The target was an FeS cluster biogenesis domain-containing protein, and the site on it spanned the N-terminal strand, the helix that follows, and a neighbouring patch of strands and loops. The binder was a nanobody, numbered here sequentially along its chain rather than by an antibody scheme. All structures and outcomes came from computational prediction, and none was measured in an assay.

Target sequence: MIKEIKFTDKAIKQIKHLLSQKDKGSFFRIAIKGGGCSGFQYDFSVDKKPQEDDLKFENILIDKTSADMLKGSEVDYVSELIGNSFKISNPKSKSSCGCGVSFSL

Starting nanobody: EVQLLESGGGEVQPGGSLRLSCAASGFDFDIHAMSWYRQAPGKQREWVSVIYIVGNTEYAESVKGRFTISRDNAKNTLYLQMSSLRAEDTAVYYCAKQDLYIYSTRNYWGQGTLVTVKP

Modelled complex:
């Protein structure tokens, strides 16, 4: 069973906004990195070109390993009292730390 | 509800030009990549071109240098400027909007507009 990665309109609007401030043809990268209080963390960056194993959607890149870990997730952009940020709702996540940017499997 | 309405098709001589339009409604046009596809009689639908949310474009090799995709976000309209038309370009042309999912590409399609290049 293939599980999708969904992006909300708010997430795409913010990604477009960020990319409009960069060189034409830039991509927004979502990656999972080791580290953070729960052992993994989401990383959001701007990248100029795809790598060999990247999945590409719109102007978004996700490497294959990160994409496999994100299957079934929803990427959103939310407004909170402390500021605006991307939020990933990942059904495979067992926990997240109080900072909200890291998770464990 | 997503609606895509293509227009601008017709008959043209080889070497001629046509401009296709696609009026879009029911979604936030400027945050979606938009594409053209075509289907010749007896063939499978094939991708022609895409324009992404920041304006970069890609083309099928068979149309590169002859077709130009563009968009007007203020008018919610997608365009395909076709030039140097050939008999093999005869097809129904479809405007397409992709769903906001990775791993599961679902397109919303218009009704199509027929382009006929007469010998």
């Amino acid at each position: 069973m293939i599980k999708e990665i969904k992006f909300t309109d708010k997430a795409i609007k913010q990604i477009k906004h960020l990319l409009s401030q960069k060189d034409k043809g830039s991509f927004f990268r979502i990656a999972i990195k080791g580290g953070g209080c729960s052992g993994f963390q989401y990383d959001f960056s701007v990248d100029k070109k795809p790598q060999e194993d990247d999945l590409k959607f719109e102007n978004i890149l996700i490497d294959k390993t990160s994409a496999d870990m994100l299957k079934g997730s929803e990427v959103d952009y939310v407004s909170e009292l402390i500021g605006n940020s991307f939020k990933i709702s990942n059904p495979k996540s067992k926990s997240s730390c109080g900072c909200g940017v890291s998770f464990s499997l | 509800e997503v609606q895509l309405l293509e227009s601008g098709g017709g008959e043209v001589q080889p070497g001629g030009s046509l401009r296709l339009s696609c009026a879009a409604s029911g979604f936030d046009f400027d945050i979606h990549a938009m594409s053209w596809y075509r289907q010749a009689p007896g063939k499978q639908r094939e991708w022609v071109s895409v324009i992404y949310i920041v304006g970069n474009t890609e083309y099928a090799e068979s149309v590169k240098g002859r077709f130009t995709i563009s968009r007007d976000n203020a008018k919610n309209t997608l365009y395909l400027q076709m030039s140097s038309l050939r008999a093999e370009d005869t097809a129904v042309y479809y405007c397409a909007k992709q769903d906001l999912y990775i791993y599961s590409t679902r397109n919303y399609w218009g009704q199509g507009t027929l382009v006929t290049v007469k010998p």

In the starting model, CDR1 lay against the target helix at D9, I12, K13 and K16, and CDR2 reached target K16, L19, E58 and N59. CDR3 formed backbone hydrogen bonds with target I5 and F7. Each trial made several swaps in the binder and was compared with the baseline, the best design up to that point.

Trial 1 combined Q98→R and Y101→R in CDR3. Q98 had rested on target F57, and Y101 on target E4 and K6. Predicted affinity increased, and the variant became the baseline. R98 only grazed F57, while R101 kept both neighbours and formed a salt bridge with E4, despite the like charge of K6. Binder L100, I102 and Y103 gained packing on target F7, L55 and E4, respectively. A closer fit of the whole loop may explain the gain, which could not be assigned to either swap.

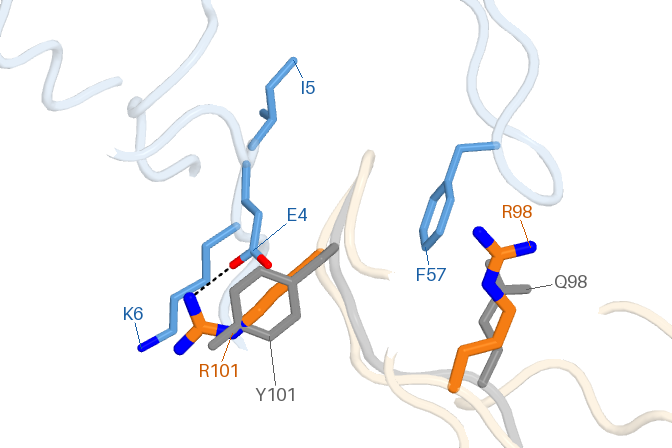
Y101→R and Q98→R beside target E4, I5, K6 and F57, with old side chains in gray, new ones in orange and target residues in blue. Only one of the repeated predictions is pictured each time, with dashes for its possible hydrogen bonds; only those that persist from model to model count as bonds in the text.

Trial 2 made the swaps D28→T, N56→D and D99→P, one in each CDR. D28 had formed a salt bridge with target K13, N56 had hydrogen-bonded to target N59, and D99 had brushed target F57. The design ranked better, and all three swaps were carried forward. T28 hydrogen-bonded to target D9, whereas D56 and P99 made only marginal contact. Binder V54 gained packing on target K16, and binder Y103 lost its packing on target E4. Removing an acid near D9 may have helped, as may stiffening CDR3 with proline.

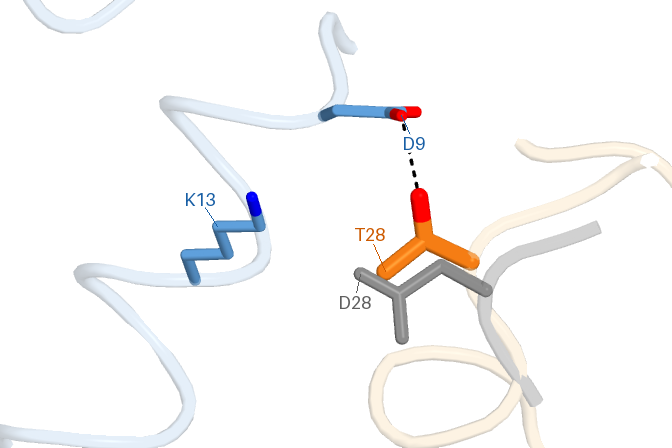
D28→T with target D9 and K13.

In trial 3, T28→R and I31→E in CDR1 were joined by Y52→D in CDR2. T28 had bonded to target D9, I31 had sat against target D9, I12 and K13, and Y52 had lain on target E58. Predicted binding was greatly reduced, and the baseline stood. The variant could not be placed reliably, so its contacts were unknown. Charge repulsion was a plausible cause, since the earlier pose would put the new carboxylates beside target D9 and E58.

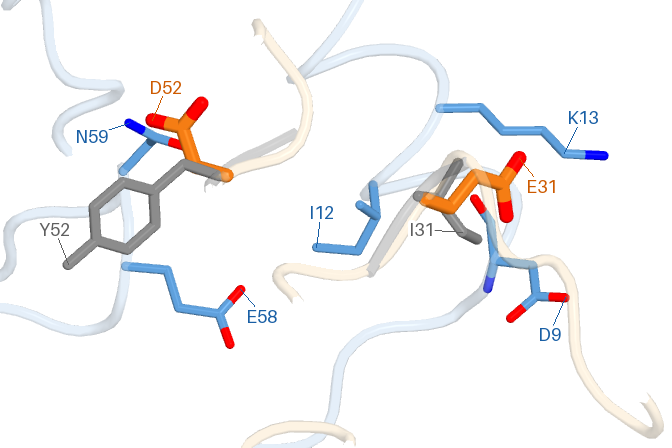
I31→E and Y52→D laid onto the earlier pose, with target D9, I12, K13, E58 and N59.

Trial 4 tested I31→V, Y52→R and P99→E, at residues that had touched the target helix, target E58 and, lightly, target F57. The combination was computed to be strongly unfavorable and was dropped. V31 kept the same helix contacts, R52 packed against target E58 and N59 with a salt bridge to the former, and E99 still grazed F57. Binder I53 also reached target I12. These contacts did not explain the loss, which may have reflected removal of the aromatic ring or the rigid proline.

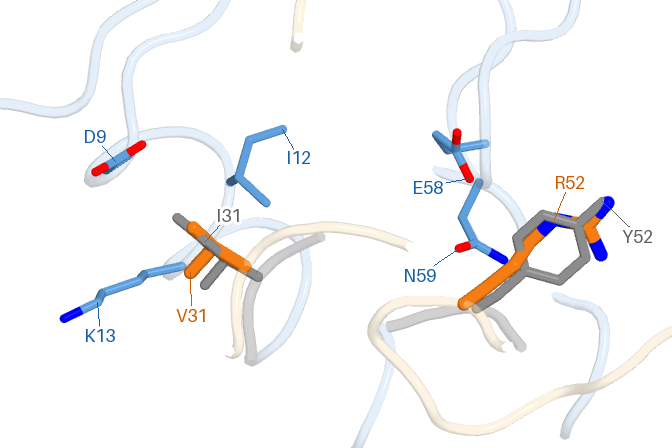
I31→V and Y52→R with target D9, I12, K13, E58 and N59.

Trial 5 paired Y52→K with R98→I. In the baseline, Y52 lay on target E58 and R98 was by then packed against target F57. The modelled interaction got weaker, so neither swap was kept. I98 retained the F57 contact. K52 touched target E58 and N59 and hydrogen-bonded to the E58 backbone, but it also came near the positive charge of target K56. That repulsion may have contributed, although the losses with aspartate, arginine and lysine alike suggested a broader preference for a neutral ring at position 52.

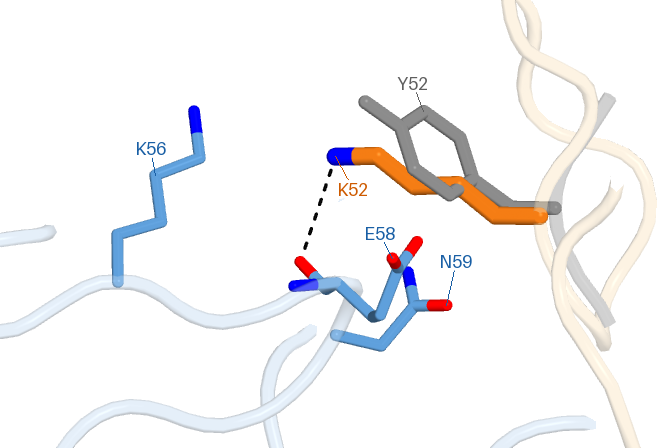
Y52→K with target K56, E58 and N59.

Trial 6 introduced H32→N in CDR1 with R106→G and N107→Y in CDR3. None of the old residues had been in consistent contact with the target. Predicted binding was improved, and this design became the baseline. The new residues made no lasting contact either, though binder R101 no longer held its charge close to target K6. The benefit was presumably indirect, perhaps through loop shape, and the contacts did not identify the swap responsible.

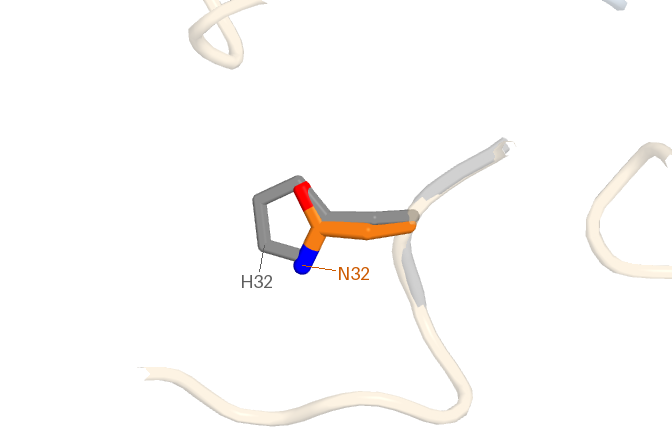
H32→N, with no target residue near enough to be drawn.

Trial 7 brought together A33→V, I53→W and D56→G. A33 had packed against target E58 and I53 against target K16, while D56 had just reached target N59. The variant ranked far worse and was set aside. V33 stayed on E58, W53 spread across target I12, K16, E58 and N59, and G56 made no stable contact. In CDR3, R98 lost its packing on target F57 and R101 again approached the charge of target K6. The added bulk may have gained local contacts at the expense of the fit of CDR3.

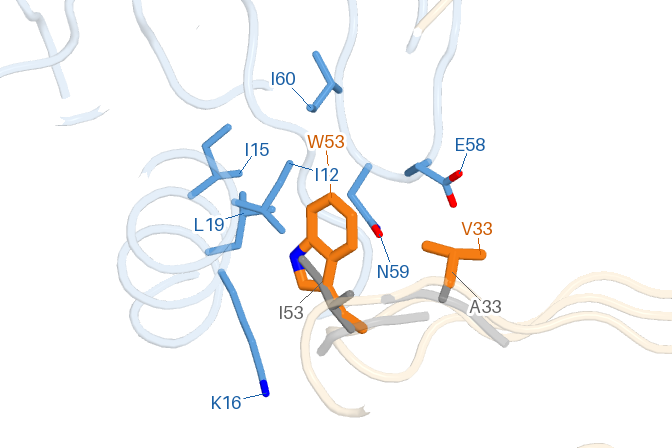
I53→W and A33→V among target residues including I12, K16, L19, E58 and N59.

Trial 8 comprised R101→Y, S104→D and T105→R. R101 had touched target K6 and formed a salt bridge with target E4, S104 had skimmed E4, and T105 had lacked a steady partner. Predicted affinity decreased sharply, leaving the baseline in place. Y101 kept the packing without the salt bridge, D104 pressed a negative charge against E4, and R105 found no partner. Exchanging attraction for repulsion at that target glutamate was a likely cause.

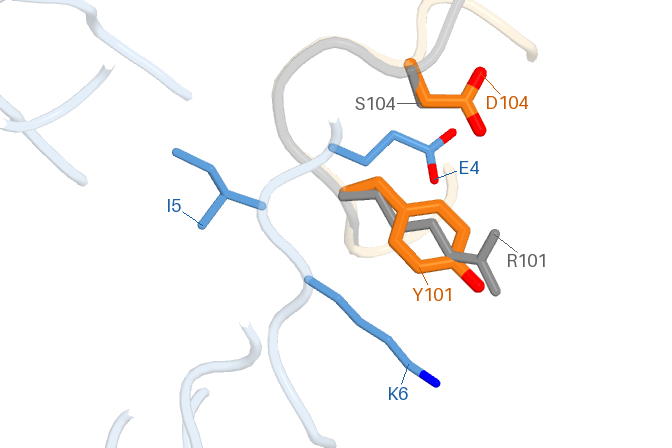
R101→Y and S104→D with target E4, I5 and K6.

Trial 9 restored two starting residues through T28→D and P99→D, and added N32→Y. T28 had hydrogen-bonded to target D9, P99 had lightly touched target F57, and N32 had made no regular contact. The modelled interaction got much weaker, and the swaps were discarded. D28 regained its salt bridge with target K13, while Y32 and D99 only brushed D9 and F57. The result agreed with trial 2 in suggesting that T28, P99 or both mattered more than that bridge, though the larger residue at 32 could also have hurt.

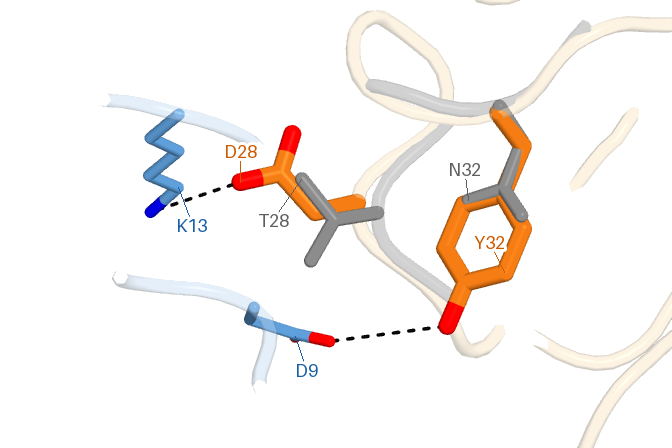
T28→D and N32→Y with target D9 and K13.

In trial 10, I53→V accompanied Y103→W. I53 had leaned on target K16, and Y103 had nestled among target I2, I5, L55 and K71. The pair was computed to be highly unfavorable and was not retained. No dependable pose emerged. Tryptophan may have been too large for the tyrosine's mostly hydrophobic niche, but a cost from shortening residue 53 could not be excluded.

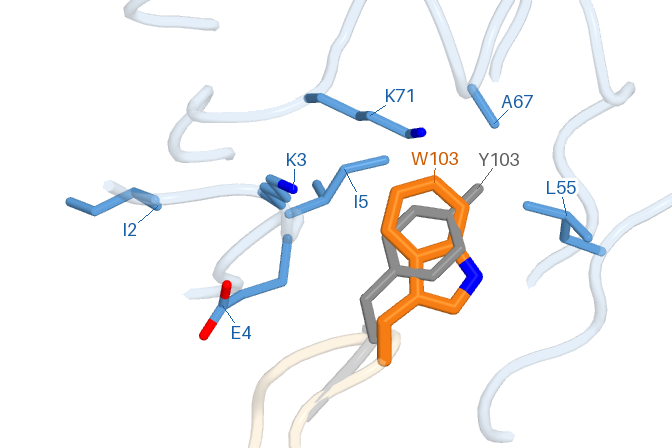
Y103→W with target residues including I2, I5, L55, A67 and K71.

Trial 11 combined I31→V with R101→Q. I31 had contacted target D9, I12 and K13, and R101 had lain across target E4 and K6, pairing its charge with E4. Predicted binding was essentially unchanged, and the baseline was kept. Both new residues preserved the packing, although the salt bridge disappeared. Unless the two effects cancelled, that bridge was dispensable. This pointed toward the swaps at 104 and 105 as the trouble in trial 8, and the tolerance of valine pointed toward those at 52 and 99 in trial 4.

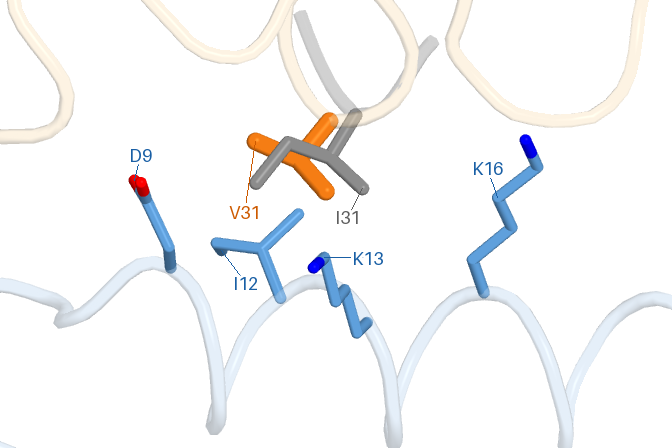
I31→V with target D9, I12, K13 and K16.

Trial 12 tested G55→A, at a CDR2 position without steady contact, and Y103→N, at the residue seated among target I2, I5, L55 and K71. The design ranked worse and was not adopted. A55 remained without a partner, and N103 only skirted target I2, K3, E4 and L55. Binder I102 lost its packing on target I5, while binder D56 gained a hydrogen bond to the backbone of target G25. A small polar amide probably could not replace the ring's hydrophobic surface.

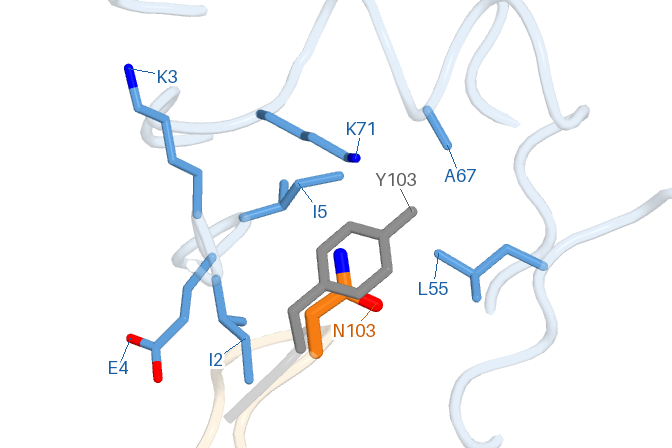
Y103→N with target residues including I2, K3, E4, I5 and L55.

Trial 13 made the swaps M34→I and D56→N. M34 had not consistently met the target, and D56 had grazed target N59. The variant ranked about the same, so the baseline remained. I34 likewise made no steady contact, and N56 touched N59 just as lightly. The charge at position 56 therefore seemed to matter little, making it an unlikely source of the gain in trial 2.

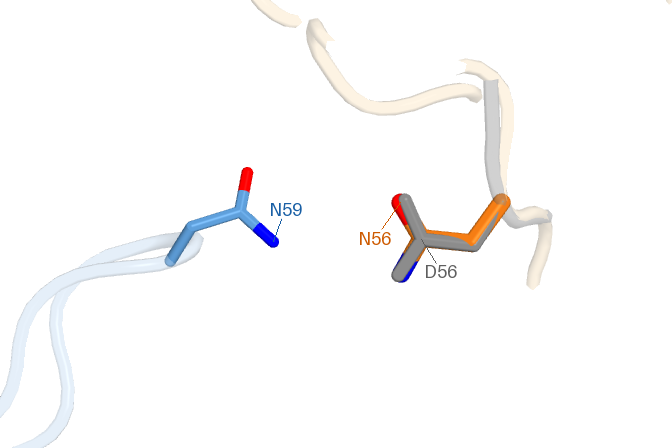
D56→N with target N59.

Trial 14 changed adjacent CDR1 residues through D30→K and I31→W. D30 had held target K16 by a salt bridge and a backbone hydrogen bond, and I31 had packed against target D9, I12 and K13. Predicted affinity decreased steeply, and both swaps were rejected. The model gave no trustworthy arrangement of the complex. In the earlier pose, lysine would face a lysine-rich helix and tryptophan might crowd it, so either could have been responsible.

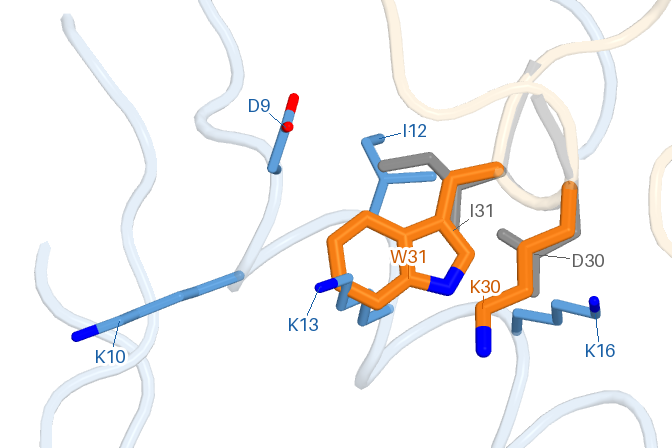
I31→W and D30→K laid onto the earlier pose, with target D9, K10, I12, K13 and K16.

Trial 15 paired L100→T with S104→E. L100 had shared a backbone hydrogen bond with target F7 and set its side chain on target I12, while S104 had made slight contact with target E4. Predicted binding was much reduced, and the baseline held. With the pose uncertain, the cause could only be inferred. Threonine would offer I12 less hydrophobic surface, and glutamate would put an acid beside E4, as aspartate had in trial 8.

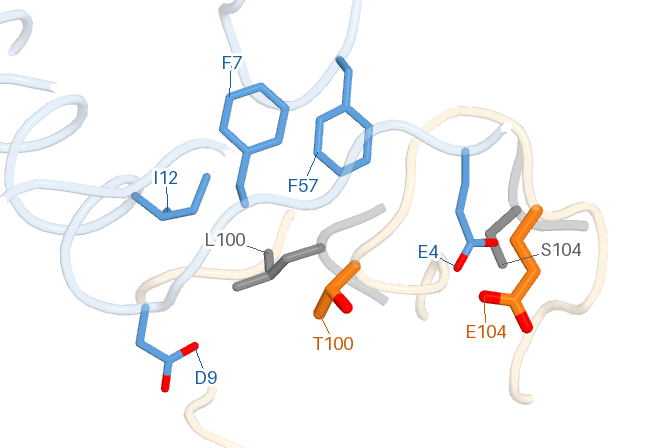
L100→T and S104→E with target E4, F7, D9, I12 and F57.

Trial 16 combined D56→N, at the edge of target N59, with L100→R, at the residue engaging target F7 and I12. The variant ranked far worse and was not kept. Again no reliable pose was found. Because D56→N had been tolerated in trial 13, the likelier cause was arginine, a long charged side chain where leucine had made a hydrophobic contact.

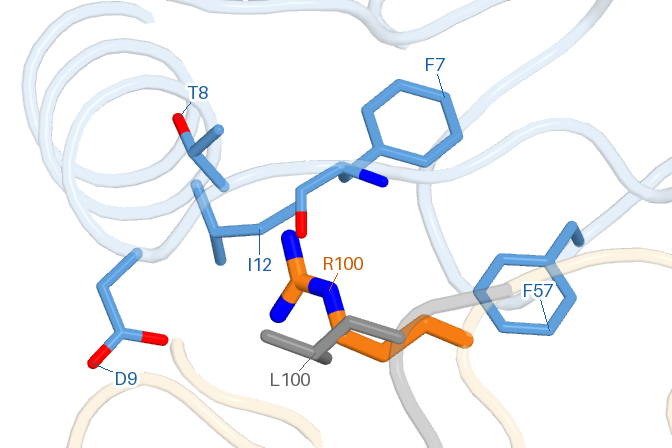
L100→R laid onto the earlier pose, with target F7, T8, D9, I12 and F57.

The best design overall was that of trial 6, which ranked far better than the starting nanobody. It carried D28→T, H32→N, N56→D, Q98→R, D99→P, Y101→R, R106→G and N107→Y, and its interface was predicted with confidence.

Final nanobody: EVQLLESGGGEVQPGGSLRLSCAASGFTFDINAMSWYRQAPGKQREWVSVIYIVGDTEYAESVKGRFTISRDNAKNTLYLQMSSLRAEDTAVYYCAKRPLRIYSTGYYWGQGTLVTVKP

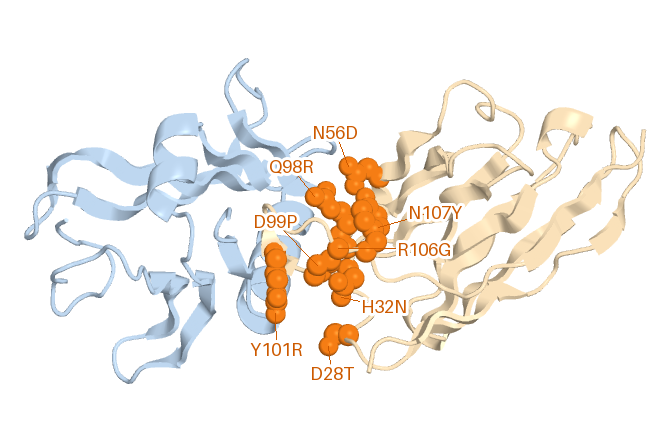
The final complex, with the target in pale blue, the binder in pale orange and side chains that differ from the start as orange spheres.

Against this target, the predictions favored a CDR3 that paired with the N-terminal strand through the backbones of binder L100 and I102 and covered the adjoining hydrophobic surface. That meant leucine at 100 against target I12 and tyrosine at 103 among target I2, I5, L55 and K71. Binder I102, never varied, packed against target I5, F7, L55 and F57. Along the target helix, the favored binder had an acid at 30 facing target K16 and a compact aliphatic residue at 31, isoleucine or valine. Tyrosine at 52 covered target E58 and N59. Binder T28, R98, P99, N32, G106 and Y107 were favored as members of groups, while position 101 appeared to accept arginine or glutamine, and position 56 aspartate or asparagine.

Although no swap was tested alone, the predictions argued against charged residues at 52, acids at 104, polar or charged residues at 100, and either a bulkier or a small polar residue at 103. Designs with lysine at 30, glutamate or tryptophan at 31, or extra bulk at 33 and 53 also ranked poorly. Preserving well-fitted hydrophobic packing was a better guide to predicted affinity than adding salt bridges.